# Mutating a nanobody against a Vibrio DUF952 protein

A phenylalanine on one of the target's helices sits at the center of this site, touched by both CDR1 and CDR3 of the starting nanobody. The target is a DUF952 domain-containing protein from Vibrio, possibly a single domain of it.

Target sequence: MLYHLLTKDDYRKYESTEYYKPASFKNDGFIHLAYKEQVQKILDCFFVGVNEVYLLEIDINAVAQSLKDEPPAGIVDNGVLYPHLYSPLWKQAVVKTIRLVTDSAGALKANL

Starting nanobody (VHH): QVQLQESGGGLVQAGGSLRLSCAVSGSISRINLMGWYRQAPGKQREFVASISIGGITYYRDSVKGRFTISRDNAKNTVYLQMNSLKPEDTAVYYCNAVVMRSSSTFNPVGYWGQGTQVTVSS

Here is the predicted structure of the unmutated complex.
Amino acid sequence: MLYHLLTKDDYRKYESTEYYKPASFKNDGFIHLAYKEQVQKILDCFFVGVNEVYLLEIDINAVAQSLKDEPPAGIVDNGVLYPHLYSPLWKQAVVKTIRLVTDSAGALKANL
Amino acid sequence: QVQLQESGGGLVQAGGSLRLSCAVSGSISRINLMGWYRQAPGKQREFVASISIGGITYYRDSVKGRFTISRDNAKNTVYLQMNSLKPEDTAVYYCNAVVMRSSSTFNPVGYWGQGTQVTVSS
Repeated sequence: MLYHLLTKDDYRKYESTEYYKPASFKNDGFIHLAYKEQVQKILDCFFVGVNEVYLLEIDINAVAQSLKDEPPAGIVDNGVLYPHLYSPLWKQAVVKTIRLVTDSAGALKANL
Repeated sequence: QVQLQESGGGLVQAGGSLRLSCAVSGSISRINLMGWYRQAPGKQREFVASISIGGITYYRDSVKGRFTISRDNAKNTVYLQMNSLKPEDTAVYYCNAVVMRSSSTFNPVGYWGQGTQVTVSS
């Protein structure tokens, strides 16, 4: 399974479309995804101060033909590659949506 | 534009210490992840240490206990205190800064400095 992380506002945009593209897609040509084991680090590093995040759980087989494992943006390969999706995200490729809210300590925990 | 300026490299004997600094300037208000990578001649660039804006630190195993990463968010500056240096720490050290272009989706972009030479003699 693959994951895409959205705030509430972007999740509402995702809900309203058959094929979802984040605003960055126009410039990058791909969507930033994550494997299960990468999600918590992304939350801890990049969603600091964010109280609510939506995880789109994506069937890897539904997107495999447009998927590349590449170094994280702006980082030379440190032995950890991240999945990049070189197409819009088809809504039917999303099998589940997980809503995360901060716990009593103010942390977002993915519990995947 | 974003510019990264490293300083603090040099020549030191084994067992010695150096402190690297990297100041980030330009049109940037929030740097999600700052870090250090290194590259020795003929080798791939390798991760050394990083620190998130929230203060979570990550280290390559071979430097744990010897190197300490810290950051000053007011100055957009990251530091690497390198103690108990070994000849195998000899490399060009590169500063890295990763920002989210949007606060709404995971959408990182990275910037690199030009590097600073660290040479540890035996």

All structures and binding changes here are computational predictions, none confirmed by measurement. Numbering runs sequentially along each chain, not by an antibody scheme. Mutations are always in the binder. Each mutant is made from and compared with the baseline, the best design so far.

## R101L

R101, in CDR3, forms a salt bridge with D28 on a target helix. Predicted affinity following R101L turns out lower, and the mutant has no reliable pose. Leucine cannot pair with a carboxylate, so losing the bridge is the likely cause.

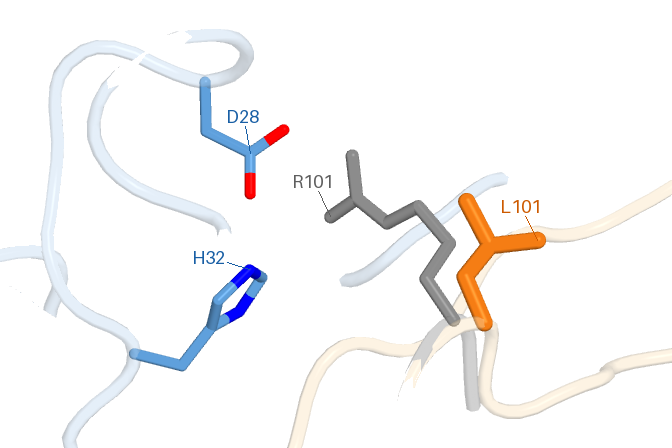
R101L near target D28 and H32, with the old side chain gray, the new one orange and target residues blue, as in all close-ups. The close-ups each come from a single predicted structure, whose polar contacts are dashed; the text goes by what most predictions agree on, which may be fewer bonds.

## T105R

T105, in CDR3, rests against target L6, D10 and P22. With T105R, computed binding deteriorates sharply, and no convincing complex emerges. Arginine might seem a good partner for D10, but it is probably too long for the space threonine occupies.

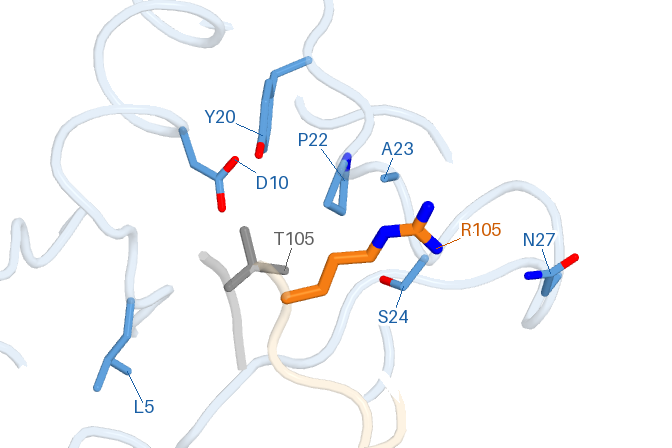
T105R among target L5, D10, Y20, P22 and S24.

## I53G

I53, in CDR2, lies against V48 in a target loop. Modeling suggests that upon I53G the binder loses affinity. Its placement becomes uncertain, plausibly because glycine removes a hydrophobic contact and loosens the CDR2 backbone.

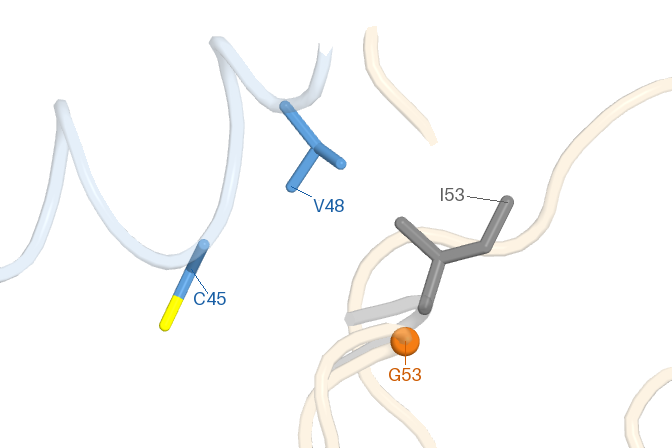
I53G beside target C45 and V48.

## V109A

V109, in CDR3, only grazes target A73. Predicted affinity following V109A is essentially unchanged. Alanine makes the same glancing contact, so valine's extra methyl groups seem to add little. The baseline keeps valine.

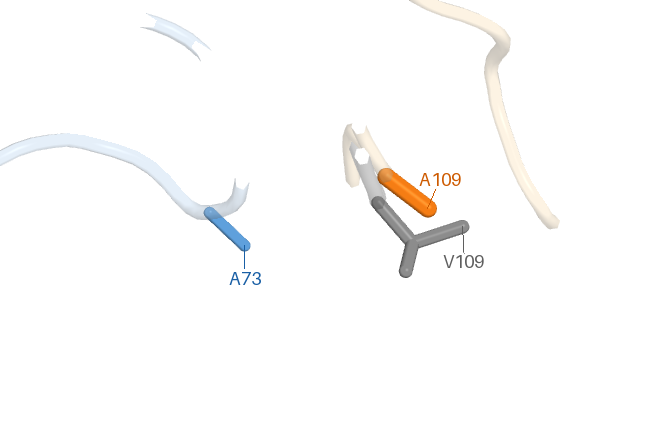
V109A next to target A73.

## L33H

Binder L33, in CDR1, presses on target C45 and F46. L33H sends computed binding far below the baseline, leaving no trustworthy pose. A rigid, polar imidazole is probably a poor substitute for leucine on this nonpolar patch.

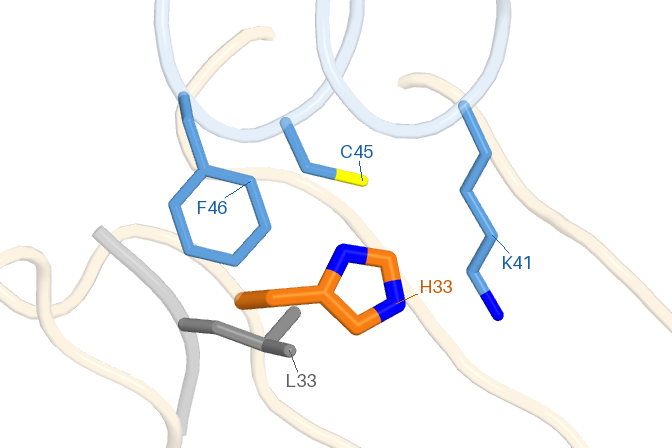
L33H facing target K41, C45 and F46.

## L33V/N96S/R101V

Binder L33 covers target C45 and F46, while in CDR3 N96 brushes target G74 and I75 and R101 pairs with target D28. Modeling suggests that the triple mutant loses affinity, and its pose is unresolved. The missing salt bridge could suffice, as R101L implies, but the shorter side chains at 33 and 96 may contribute.

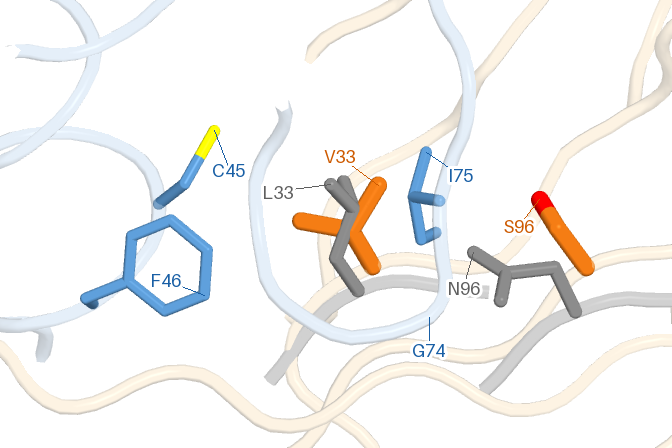
L33V and N96S with target C45, F46, G74 and I75.

## N96T

N96 makes only marginal contact with the target loop at G74 and I75. Predicted affinity following N96T stays about the same. Threonine has no persistent target contact, which suggests the asparagine supplies little. The mutation is not carried forward.

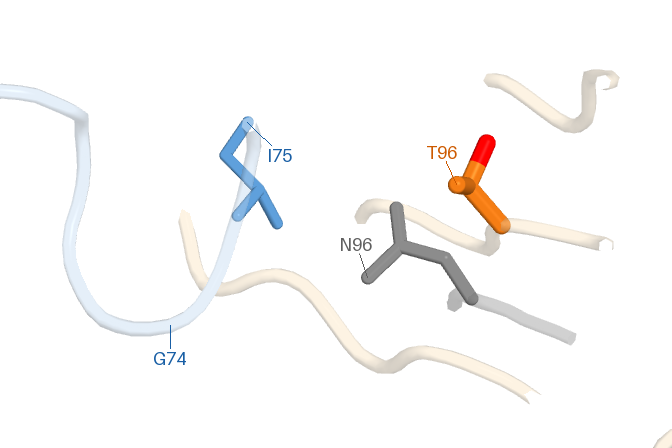
N96T near target G74 and I75.

## F106W

F106, in CDR3, nestles among target H32, I42, F46 and F47, and its backbone hydrogen-bonds to that of L5 on a target strand. With F106W, computed binding holds steady. Tryptophan keeps the ring contacts and also reaches target L33 and Y82, but the L5 bond disappears. The extra packing may simply offset that loss, and phenylalanine stays.

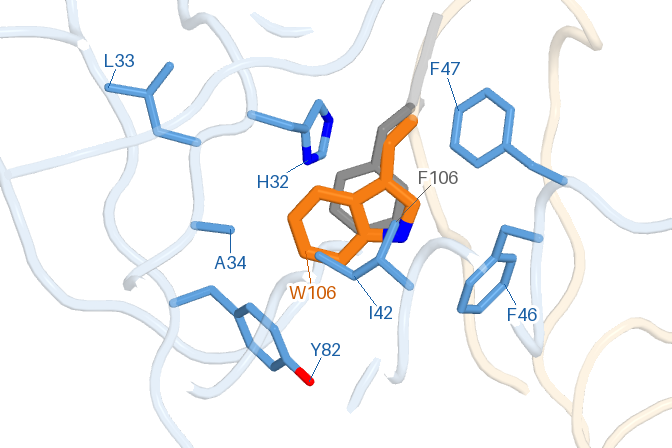
F106W among target H32, L33, I42, F46, F47 and Y82.

## N96Y

This mutation puts an aromatic ring where N96 skims target G74 and I75. Modeling suggests that upon N96Y the binder loses affinity, with no dependable pose. Since threonine is tolerated, the likely problem is bulk crowding the target loop.

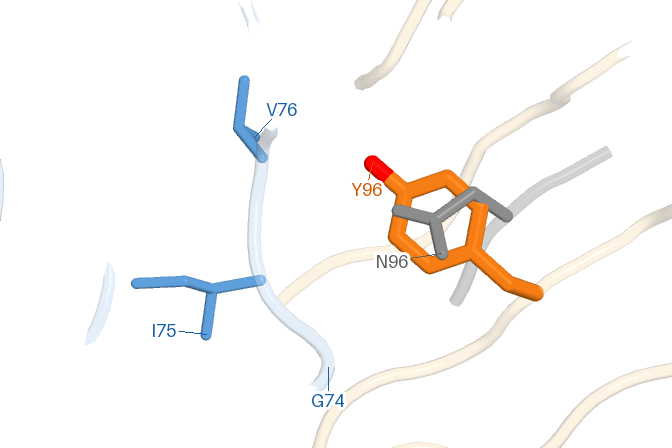
N96Y beside target G74, I75 and V76.

## F106Y

F106Y adds a hydroxyl to the ring that sits among target H32, I42, F46 and F47. Predicted affinity turns out higher, and this mutant becomes the baseline.

Tyrosine preserves the packing and, unlike tryptophan, the backbone bond to target L5. Binder T105 stops packing on target D10 and gains hydrogen bonds to target H4 and the L5 backbone. Framework Y37 of the binder gains one to the backbone of target I75. The hydroxyl has no evident bonding partner, so the benefit may come from a subtle reseating of the binder.

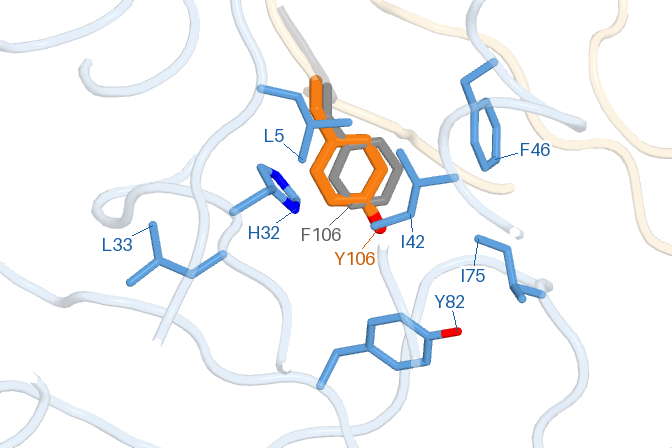
F106Y with target L5, H32, I42, F46, I75 and Y82.

## P108N

P108, in CDR3, now sits against target H32, F46 and A73. With P108N, computed binding deteriorates severely, and no pose can be assigned with confidence. Proline offers a nonpolar surface and restrains the backbone close to Y106, and asparagine probably gives up both advantages.

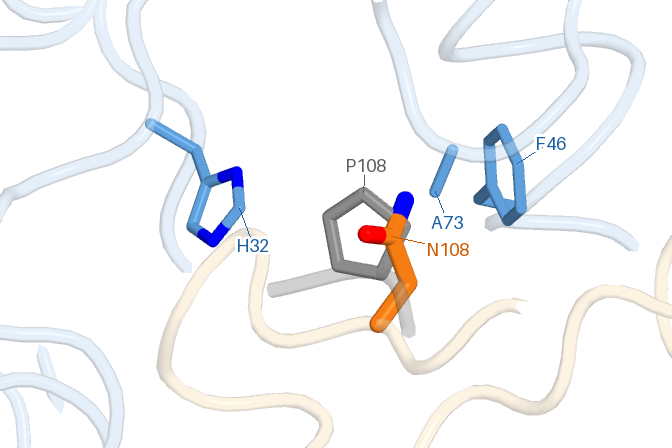
P108N laid onto the baseline's pose, near target H32, F46 and A73.

## T105N

In this baseline, T105 hydrogen-bonds to target H4 and the L5 backbone and leans on target P22. Modeling suggests that upon T105N the binder gains a great deal of affinity, and the mutation is carried forward.

Asparagine trades those contacts for packing on target L6 and a hydrogen bond to D10. Binder R101 also settles against target S24 and N27. Given the arginine result, this spot appears to suit a compact donor that can meet the D10 carboxylate without crowding its neighbors.

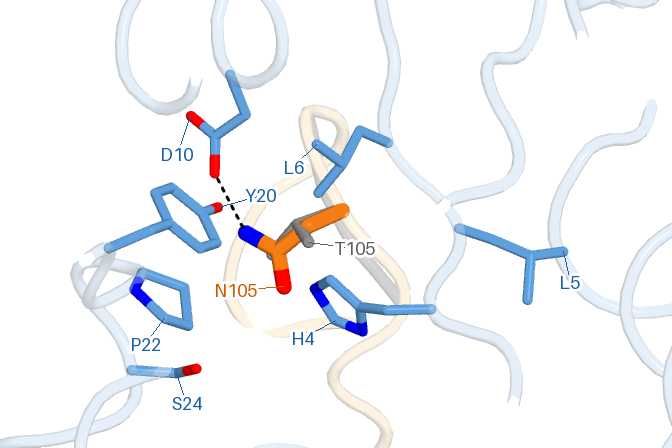
T105N among target H4, L5, L6, D10 and P22.

## S52A/S104H/Y106V

S52, in CDR2, touches target C45. S104, in CDR3, hydrogen-bonds through its backbone to target T7 and both bonds to and packs on target D10. Y106 fills the aromatic pocket beside target F46. Predicted affinity following the three mutations turns out much lower, without a credible pose. Valine in place of the large ring is the leading suspect, though this mutant cannot separate the effects.

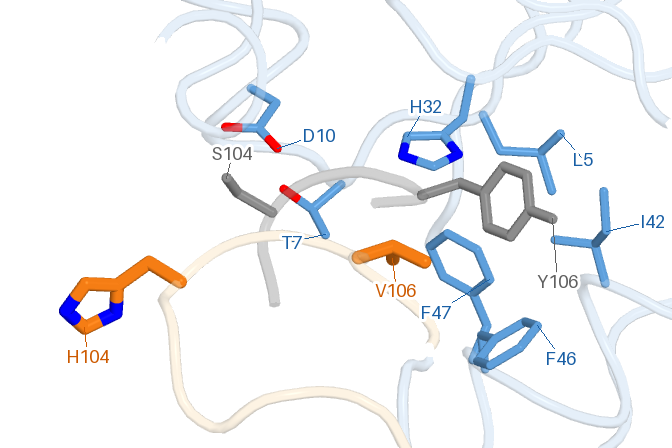
Y106V and S104H with target L5, T7, D10, H32, I42, F46 and F47.

## N32D/S103R/S104H

N32, in CDR1, lies on target F46. In CDR3, S103 hardly reaches target T7, while S104 engages T7 and D10. With N32D/S103R/S104H, computed binding improves, and all three mutations enter the baseline.

D32 still lies on target F46, and R103 hydrogen-bonds to the F46 backbone. H104 keeps the backbone bonds to target T7, adds a bond to its side chain and packs on D9 and D10, though the serine's bond to D10 is gone. No single mutation can take the credit. Histidine is evidently acceptable at 104 in this setting, which points to S52A or Y106V in the previous mutant.

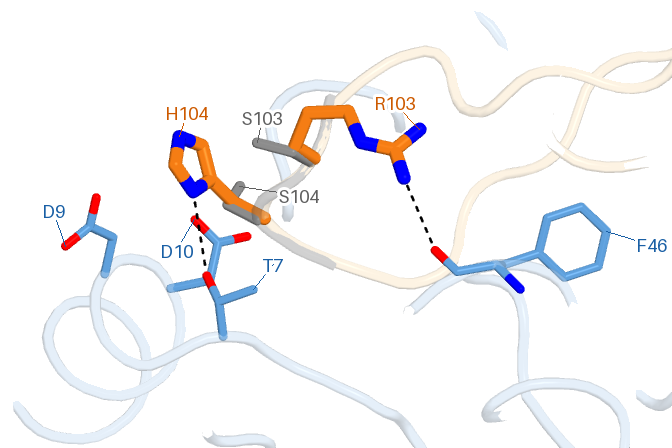
S104H and S103R near target T7, D9, D10 and F46.

## Y58N

Y58, in CDR2, spans target K41, C45 and V76. Modeling suggests that upon Y58N the binder loses affinity. Asparagine makes no lasting target contact and is probably too small to replace the ring. Binder S52 also leaves target C45, and the binder's framework F47 loses its backbone hydrogen bond to target N78.

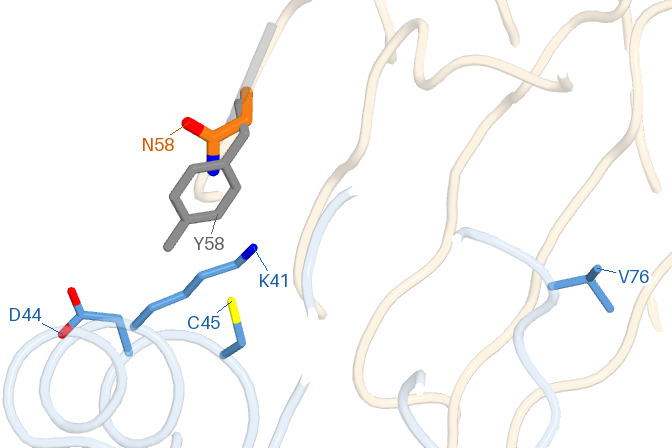
Y58N facing target K41, D44, C45 and V76.

## R103L

R103 hydrogen-bonds to the backbone of target F46. Predicted affinity following R103L turns out lower. Leucine merely brushes target T7, as the original serine did, and the binder's S52 and F47 again lose their contacts with target C45 and N78. Arginine's reach and donor groups seem useful, although this comparison with leucine does not establish its share of the earlier gain.

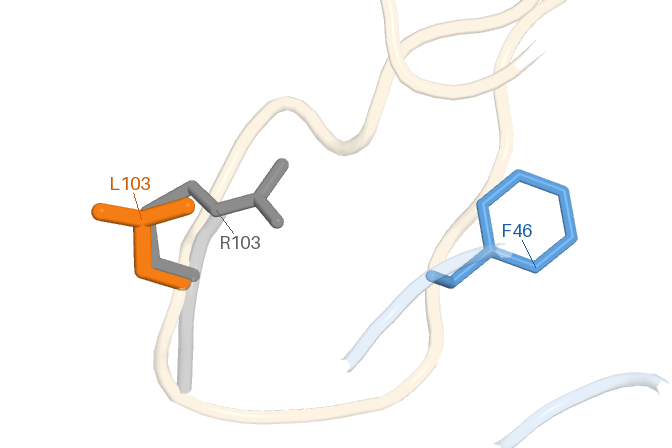
R103L with target F46.

## G110D

G110, in CDR3, sits just within reach of target A73. With G110D, computed binding remains level with the baseline. Aspartate packs on A73 and hydrogen-bonds to the backbone of target G74, while binder S52 slips off target C45. The new contacts may only repay the cost of partly burying a charge. Glycine stays.

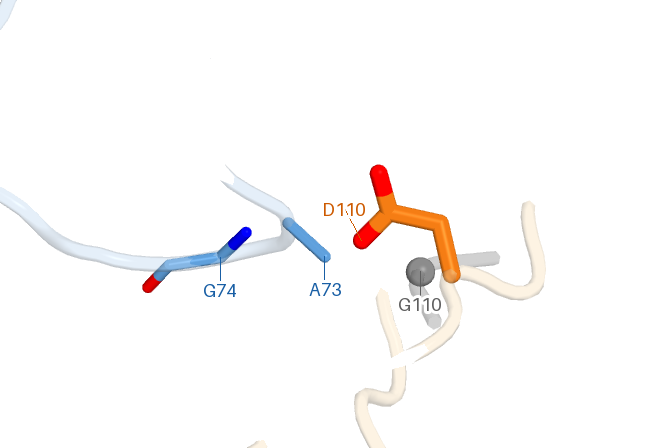
G110D beside target A73 and G74.

## L33E

Binder L33 now packs on target F46 alone. Modeling suggests that upon L33E the binder loses much of its affinity. Glutamate scarcely meets F46, and the bond from binder F47 to target N78 is lost. As with histidine, a polar group seems ill suited to this hydrophobic contact.

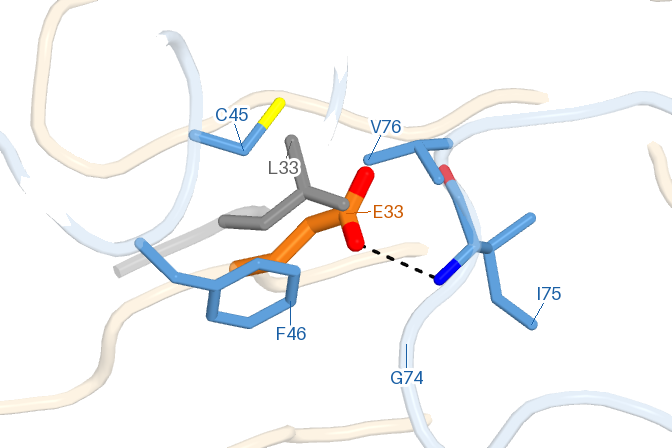
L33E near target C45, F46, G74, I75 and V76.

## G54R/Y106I/P108R

G54, in CDR2, lightly touches target V48. Y106 occupies the aromatic pocket, and P108 covers target H32, F46 and A73. Predicted affinity following these mutations turns out far lower, and the pose is undetermined. Removing both the aromatic ring and the proline likely undoes the CDR3 core, consistent with earlier mutants, but the individual effects, including that of G54R, are unknown.

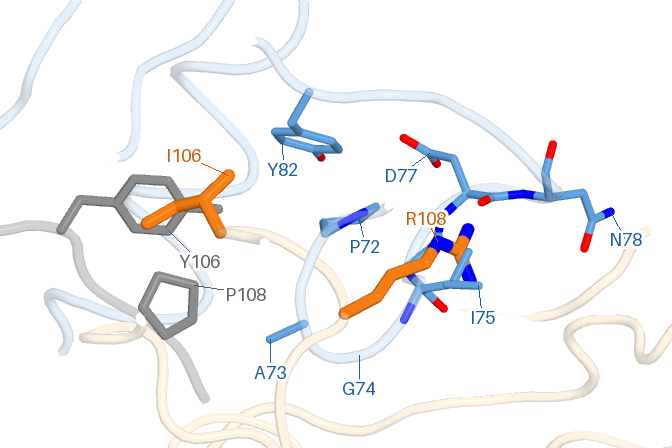
Y106I and P108R laid onto the baseline's pose, near target P72 through N78 and Y82.

## The final design

The best design carries N32D/S103R/S104H/T105N/F106Y. It is predicted to bind far better than the starting nanobody, and its interface is modeled with confidence.

Final sequence: QVQLQESGGGLVQAGGSLRLSCAVSGSISRIDLMGWYRQAPGKQREFVASISIGGITYYRDSVKGRFTISRDNAKNTVYLQMNSLKPEDTAVYYCNAVVMRSRHNYNPVGYWGQGTQVTVSS

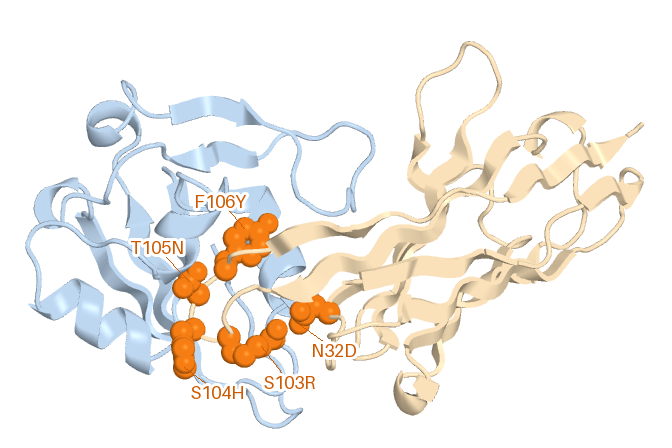
The whole final complex, with the target pale blue, the binder pale orange and side chains that differ from the start as orange spheres.

## What this target wants

The predictions favor a hydrophobic core around target F46. At binder position 106 they favor an aromatic ring for the pocket of target H32, I42, F46 and F47, preferably tyrosine, which keeps the backbone bond to L5. Leucine at 33 and proline at 108 complete the core, alongside binder V98 and M100, which remain untested. In CDR2, isoleucine at 53 covers target V48, and tyrosine at 58 spans target K41, C45 and V76.

Around that core, they favor well-placed polar groups: asparagine at 105 for target D10, arginine at 101 for D28 and arginine at 103 for the F46 backbone. H104, against target T7, D9 and D10, and binder D32 are supported only as part of a combination.

The models argue against polar or charged residues at 33, bulky ones at 96 and 105, replacing P108, and shrinking 53 or 58. Aliphatic residues at 106 are suspect too, though they appear only alongside other mutations. Positions 109 and 110 tolerate the changes tried, and extra contacts alone, as with F106W and G110D, need not raise predicted affinity.